Side-chain changes in a nanobody designed against the acyl carrier protein AcpXL

The target was the acyl carrier protein AcpXL from Gammaproteobacteria: MTTLERLQALLVKHNQVTHGDLVPAASLEALGLDSMDTIDLLFNIEDEFNITVPRDQAPLKTLQDVVDYIDRLVSEQHVQPAIEERGP

The starting nanobody, numbered sequentially along its chain, was: QVQLQESGGGLVQAGGSLRLSCAASGTISSANIMGWYRQAPGKEREFVATITRRGGTKYADSVKGRFTISRDNAKNTVYLQMNSLKPEDTAVYYCAVEELLPGTFFDFDTYWGQGTQVTVSS

Backbone model:
């Protein structure tokens, strides 16, 4: 699954939002998450992607901004290369 | 401002238990994460456990199954129950409160306690 698809699943499962509203350009403000929902989402993201989200991050405005941020954190924090197909 | 007071540290034999407490005073919004971090001599501070107001928890792998974080929202107090203690758990334990800035996504102010020493002897 893509990062976007995984994030959409978390939001649908935990935050009472409709999947159709979760397009990449969707405004995070328009999703209607209160501050405690936002904190819970943070924990769900950290668990799902096995990352630690820094608490001094840059502003995030859209769902795609969150996706891009998650992808960057995964890249930075999962430094071990996978042993994929790389056989000789 | 938020002020944090840790208590409950001390000297304990390996296999023993301790319970840490941290009371937060001052003005704190309900949108906060409370947690415990520790720093052993010569090492960087490391994450131990965090808990949300609604009871979501995270633990470092090294303490899962042995430590339990809990909180009393009415007292703005977080606890760390530490069981099956090992010498490698020896560290200064710091309480932290992370307050989500209103109207933001993942932008927090963080407040730290002064730390309490935990020493586990063999």

Nothing was measured experimentally; all structures and binding effects were computational predictions.

The first variant carried L100T in CDR3, where leucine lay against target residues S35, T38 and I39. Compared with its parent, the starting design, it showed a loss of predicted affinity. Threonine kept I39 and hydrogen-bonded to S35, which perhaps did not repay the packing of a longer side chain.

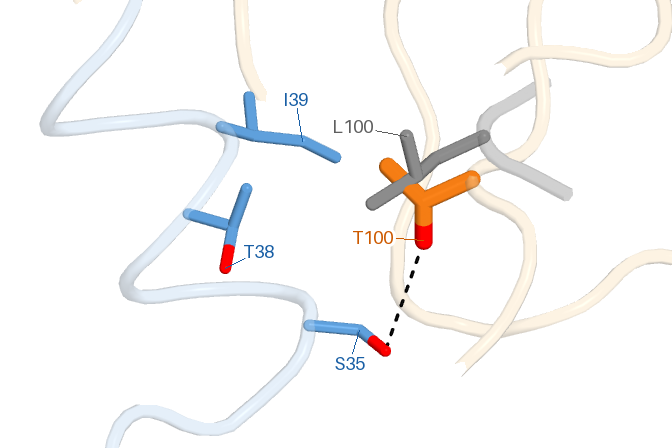
L100T beside target S35, T38 and I39, with the old side chain gray, the new one orange and target residues blue. The close-ups each come from a single predicted structure, whose polar contacts are dashed; some don't hold up in repeat predictions, and the text doesn't count them.

R53L altered a CDR2 arginine resting on target M36, and the accompanying F108M altered a CDR3 residue that touched target I39, L42 and R55 and shared a backbone hydrogen bond with R55. Introduced into the parent, the pair impaired predicted binding. L53 still met M36, but M108 lost L42 and the hydrogen bond. This suggested that the ring mattered, although neither change was tested alone.

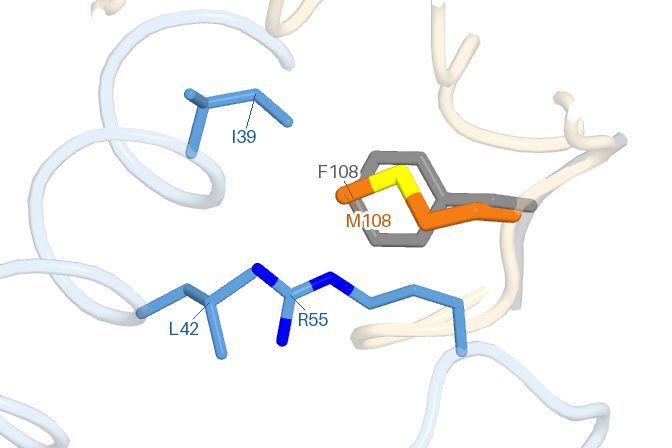
F108M with target I39, L42 and R55.

I33V shortened a CDR1 side chain that contacted target I39 and F43. The variant was predicted to perform like the parent and was not kept. Valine reached both residues, so the extra carbon of isoleucine appeared dispensable.

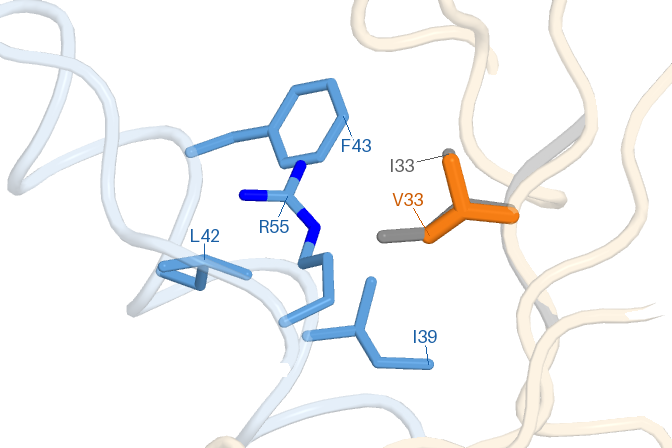
I33V with target I39, L42, F43 and R55.

G56F placed a ring in CDR2 where glycine had only grazed target F43. Computed affinity was essentially unchanged, and the parent was retained. Phenylalanine lay against target D40 and F43, but the added contact brought no evident benefit.

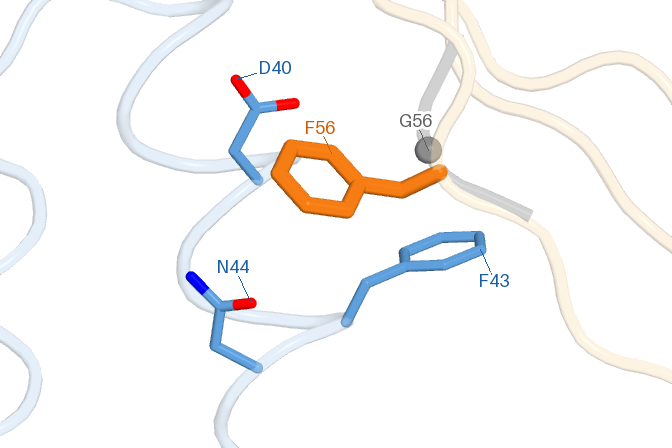
G56F near target D40, F43 and N44.

F105L and F108L replaced two CDR3 rings. F105 had nestled among target L28, L33, T38, L41 and V66, while F108 covered target I39, L42 and R55. Together the changes weakened modelled binding relative to the parent. L105 retained only T38 and L108 only R55. Leucine is hydrophobic too, but apparently lacked the reach and breadth to cover this largely nonpolar surface at one or both positions.

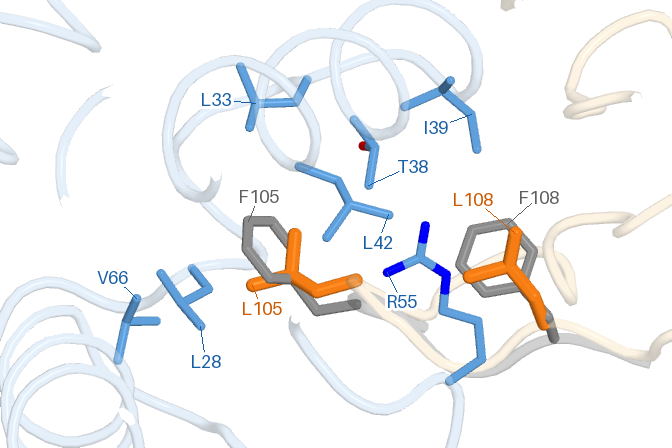
F105L and F108L with target L28, L33, T38, I39, L42, R55 and V66.

Another variant combined I33L, at the contact with target I39 and F43, and F108Q, at the contact with target I39, L42 and R55. It fell far below the parent in predicted binding. No reliable arrangement of the complex emerged. A polar amide would plausibly suit the nonpolar patch under F108 poorly, though the altered branching at binder position 33 may have contributed.

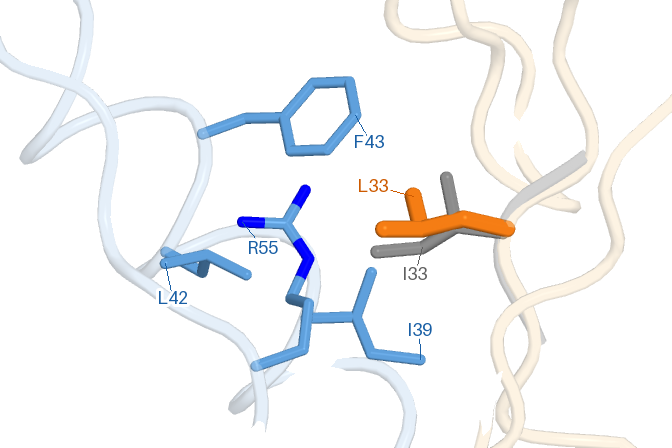
I33L, laid onto the parent's pose, with target I39, L42, F43 and R55.

T52R and G56V were made together in CDR2, where threonine touched target I39 and F43 and glycine skimmed F43. The variant showed lower predicted affinity than the parent. R52 kept both contacts and added a salt bridge to target D40, while V56 remained marginal. These contacts did not explain the loss.

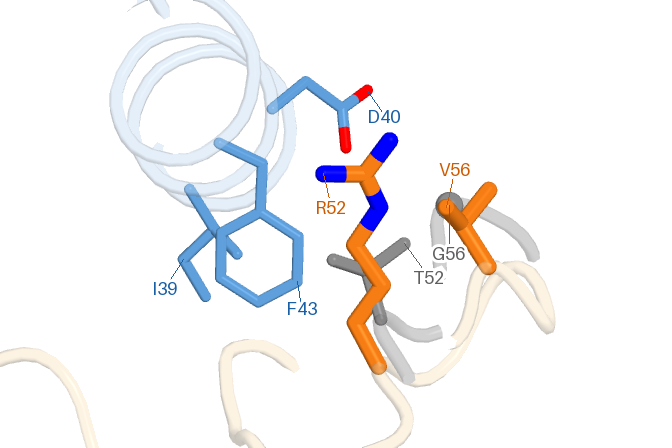
T52R and G56V with target I39, D40 and F43.

S30W in CDR1 and D107Y in CDR3 enlarged two peripheral residues, the serine just reaching target M36 and the aspartate brushing target R55 and Q57. The pair did not appreciably alter predicted binding and was not carried forward. W30 settled on M36 and Y107 on target Q57, A58 and P59, suggesting that covering more of the rim offered little net benefit.

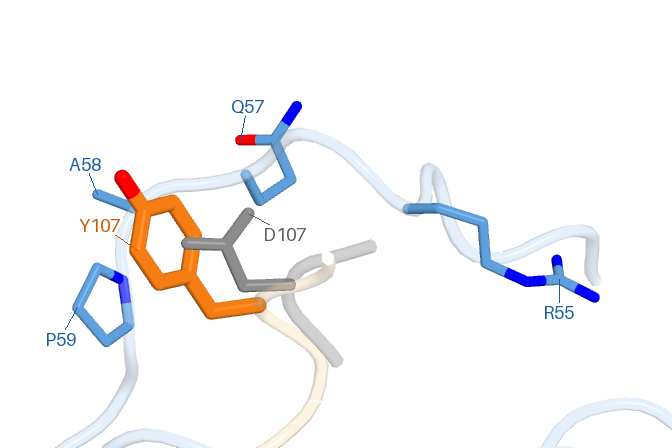
D107Y with target R55, Q57, A58 and P59.

K58L replaced a CDR2 lysine that lay against target F43 and formed a salt bridge with target E46. The variant roughly matched the parent in predicted binding and was set aside. Leucine touched target F43, E46 and D47. The positive charge thus seemed unnecessary, perhaps because packing made up for it.

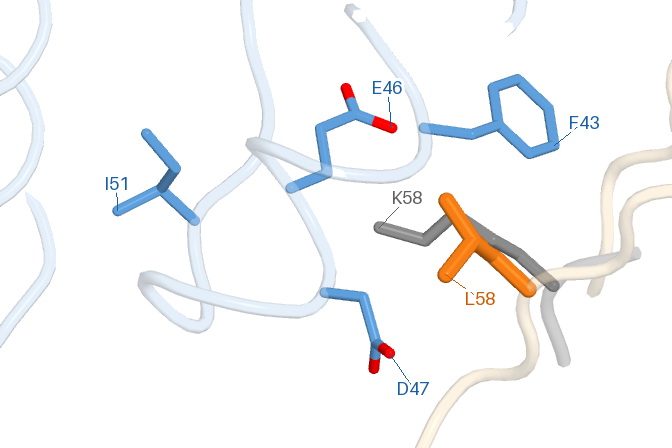
K58L with target F43, E46, D47 and I51.

T50W enlarged a CDR2 residue in faint contact with target F43, while F108S removed the ring lying on target I39, L42 and R55. Against the parent, the loss of predicted affinity was large. The binder could not be placed with confidence. Loss of the ring's packing would agree with the earlier F108 variants, but crowding by tryptophan was also possible.

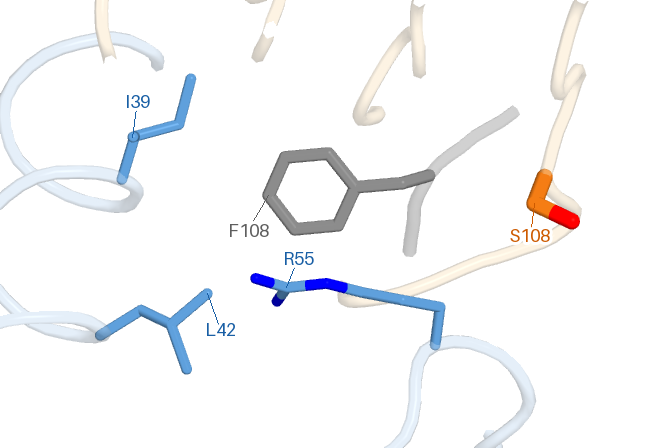
F108S with target I39, L42 and R55.

G56S and D107N changed the glycine bordering target F43 and the aspartate bordering target R55 and Q57. They left modelled binding about where it was, and the parent stood. S56 now rested on F43 and N107 on Q57. As before, both binder positions seemed tolerant.

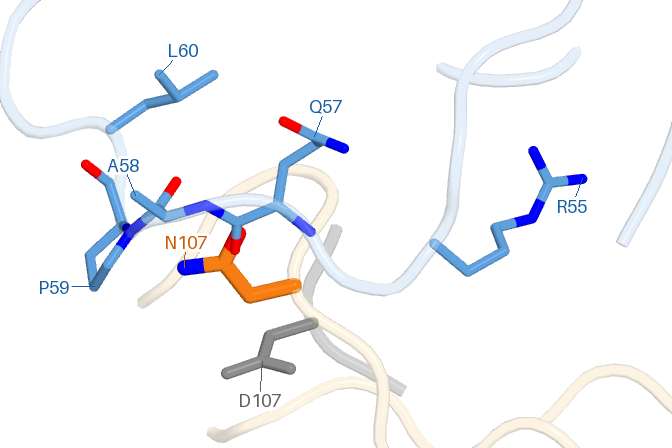
D107N with target R55, Q57, A58, P59 and L60.

A31W was paired with R54V. The CDR1 alanine had touched target S35, and the CDR2 arginine had lain on target M36 while forming salt bridges with target D37 and D40. The variant was predicted to underperform the parent by a wide margin. Its placement was too uncertain to assign contacts. Bulk beside S35 and the removal of a charge facing two aspartates were both plausible causes.

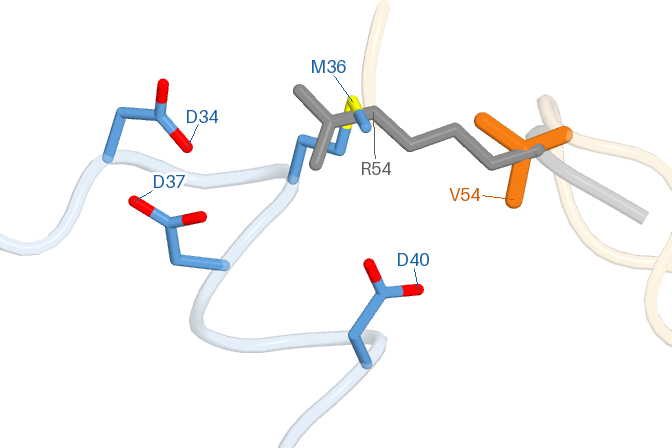
R54V with target D34, M36, D37 and D40.

A31K and R53S altered the binder residues touching target S35 and M36, respectively. Predicted affinity dropped far below that of the parent. Again the complex had no dependable geometry. Lysine may have been too long for the alanine's site, and serine too short to reach M36.

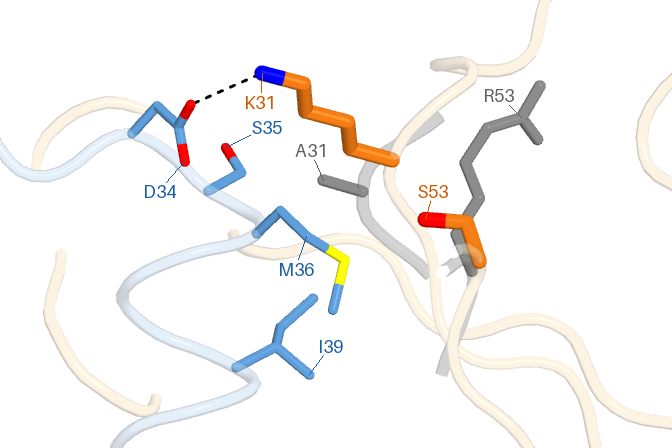
A31K and R53S with target D34, S35, M36 and I39.

T50I and T52Y replaced two CDR2 threonines, the first scarcely meeting target F43 and the second contacting target I39 and F43. In the parent background they impaired computed binding. Y52 touched target I39, L42 and F43 and hydrogen-bonded to target E46 and R55, while I50 grazed R55. Binder I33, however, lost F43, so the larger residues may have disturbed an existing fit.

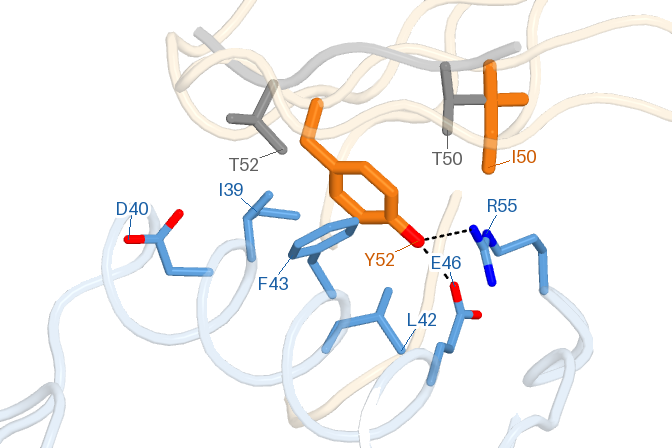
T52Y and T50I with target I39, D40, L42, F43, E46 and R55.

F106Y added a hydroxyl to a CDR3 ring seated among target T38, L42, I45 and V53. The variant trailed the parent in predicted binding. Tyrosine lost those partners and met target L60 instead. A hydroxyl is costly to bury without a hydrogen bond, which probably displaced the ring from this mostly nonpolar pocket.

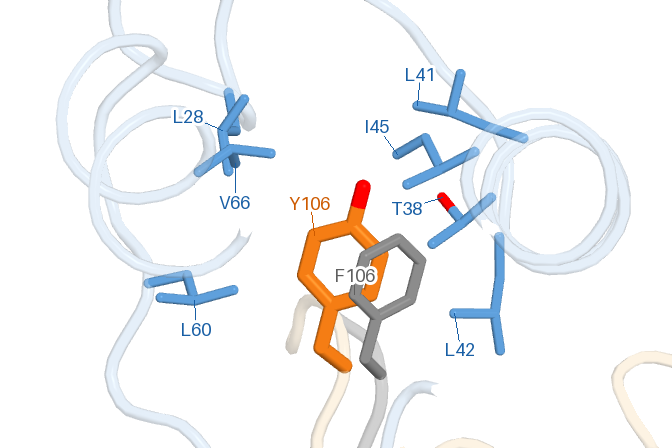
F106Y with target L28, T38, L41, L42, I45, L60 and V66.

A31M lengthened the CDR1 side chain adjoining target S35. Relative to the parent, it brought a large loss of predicted affinity. Methionine still touched S35, and binder L100 lost target I39, a modest difference that hardly explained the size of the effect. Taken with the tryptophan and lysine variants, this single change suggested that binder position 31 had room only for a small residue.

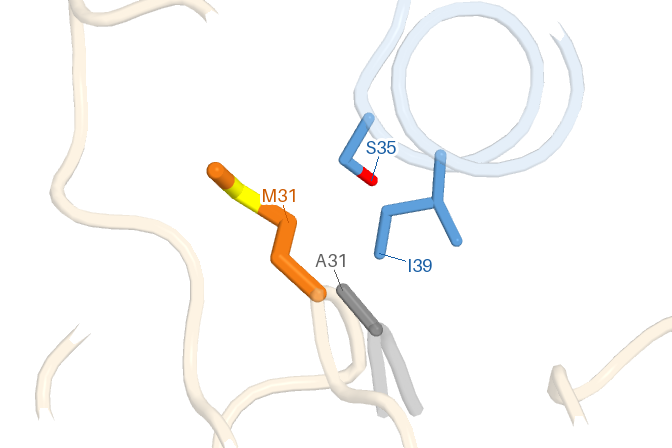
A31M with target S35 and I39.

T57I and K58H changed neighbours in CDR2. The threonine had made glancing contact with target F43, and the lysine had touched F43 and paired with the charge of target E46. The changes boosted predicted binding, and this variant became the parent. I57 stayed peripheral, whereas H58 lay against target F43, E46 and D47 and hydrogen-bonded to both acids. Those bonds, which leucine could not offer, were a plausible source of the gain, but a contribution from I57 could not be excluded.

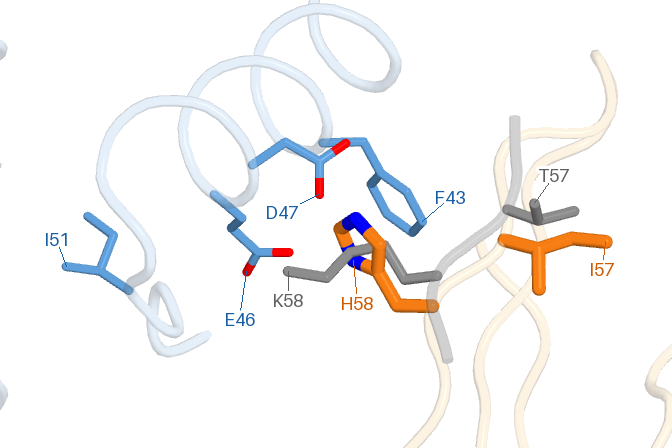
K58H and T57I with target F43, E46, D47 and I51.

L100K was made in this new parent, at the leucine touching target S35, T38 and I39. The variant outperformed it in predicted binding and became the parent in turn. Lysine kept S35 and I39, and nearby contacts shifted. Binder L101 gained target Q57, binder F105 exchanged target L33 and T38 for L31 and L60, and binder F106 left T38. No salt bridge to the lysine appeared. Its long, flexible chain may have preserved packing that threonine could not, while letting CDR3 settle differently.

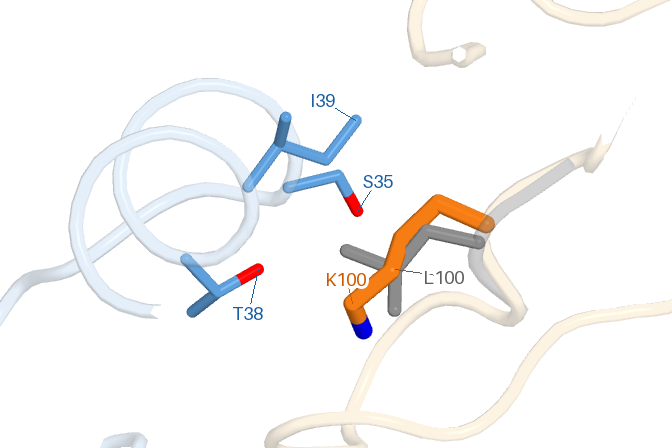
L100K with target S35, T38 and I39.

F105Y and D107S were then combined. In the parent, F105 sat among target L28, L31, L60, T62 and V66, while D107 touched target Q57 and hydrogen-bonded to the backbone of target A58. The variant showed much lower predicted affinity and was not kept. Y105 retained only L28, L60 and V66, S107 bonded to the Q57 backbone instead, and binder L101 and F106 lost Q57 and V66, respectively. A hydroxyl may again have suited a nonpolar pocket poorly, although removing the aspartate could also have unsettled the loop.

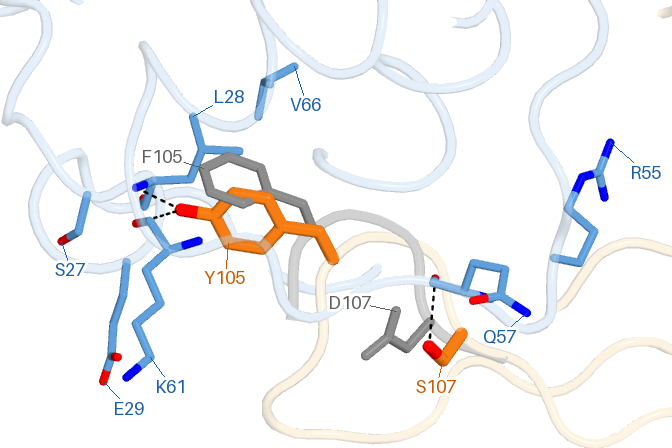
F105Y and D107S with target S27, L28, E29, R55, Q57, K61 and V66.

The best design overall carried T57I, K58H and L100K. It was predicted to bind far better than the starting nanobody, with moderate confidence in the modelled interface. Its sequence was: QVQLQESGGGLVQAGGSLRLSCAASGTISSANIMGWYRQAPGKEREFVATITRRGGIHYADSVKGRFTISRDNAKNTVYLQMNSLKPEDTAVYYCAVEEKLPGTFFDFDTYWGQGTQVTVSS

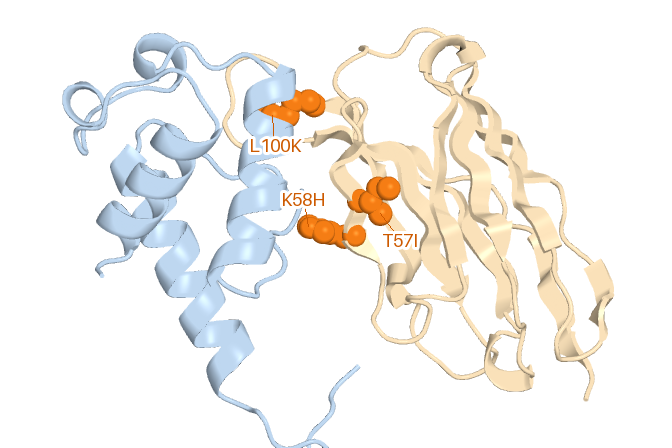
The whole final complex, with the target pale blue, the binder pale orange and the side chains changed by T57I, K58H and L100K as orange spheres.

The predictions favored a binder with phenylalanines at CDR3 positions 105, 106 and 108, covering a hydrophobic target surface that included L28, L31, I39, L42, I45, V53, L60 and V66. Binder I33 and T52 covered target I39 and F43, with valine serving about as well at position 33. Around this core, binder R54 paired with target D37 and D40, and binder E98 with target R55, though neither was tested in isolation. The preferred additions were histidine at binder position 58, facing target E46 and D47 and accompanied by I57, and a long, flexible lysine at position 100.

The predictions argued against enlarging binder A31 or adding a hydroxyl to F106. Every variant that replaced F105 or F108, or enlarged T50 or T52, also fared worse, although each carried two changes. Extra bulk at binder positions 30, 56 and 107 brought no computed advantage. Preserving the fit of the aromatic core appeared to matter more than adding contacts around it.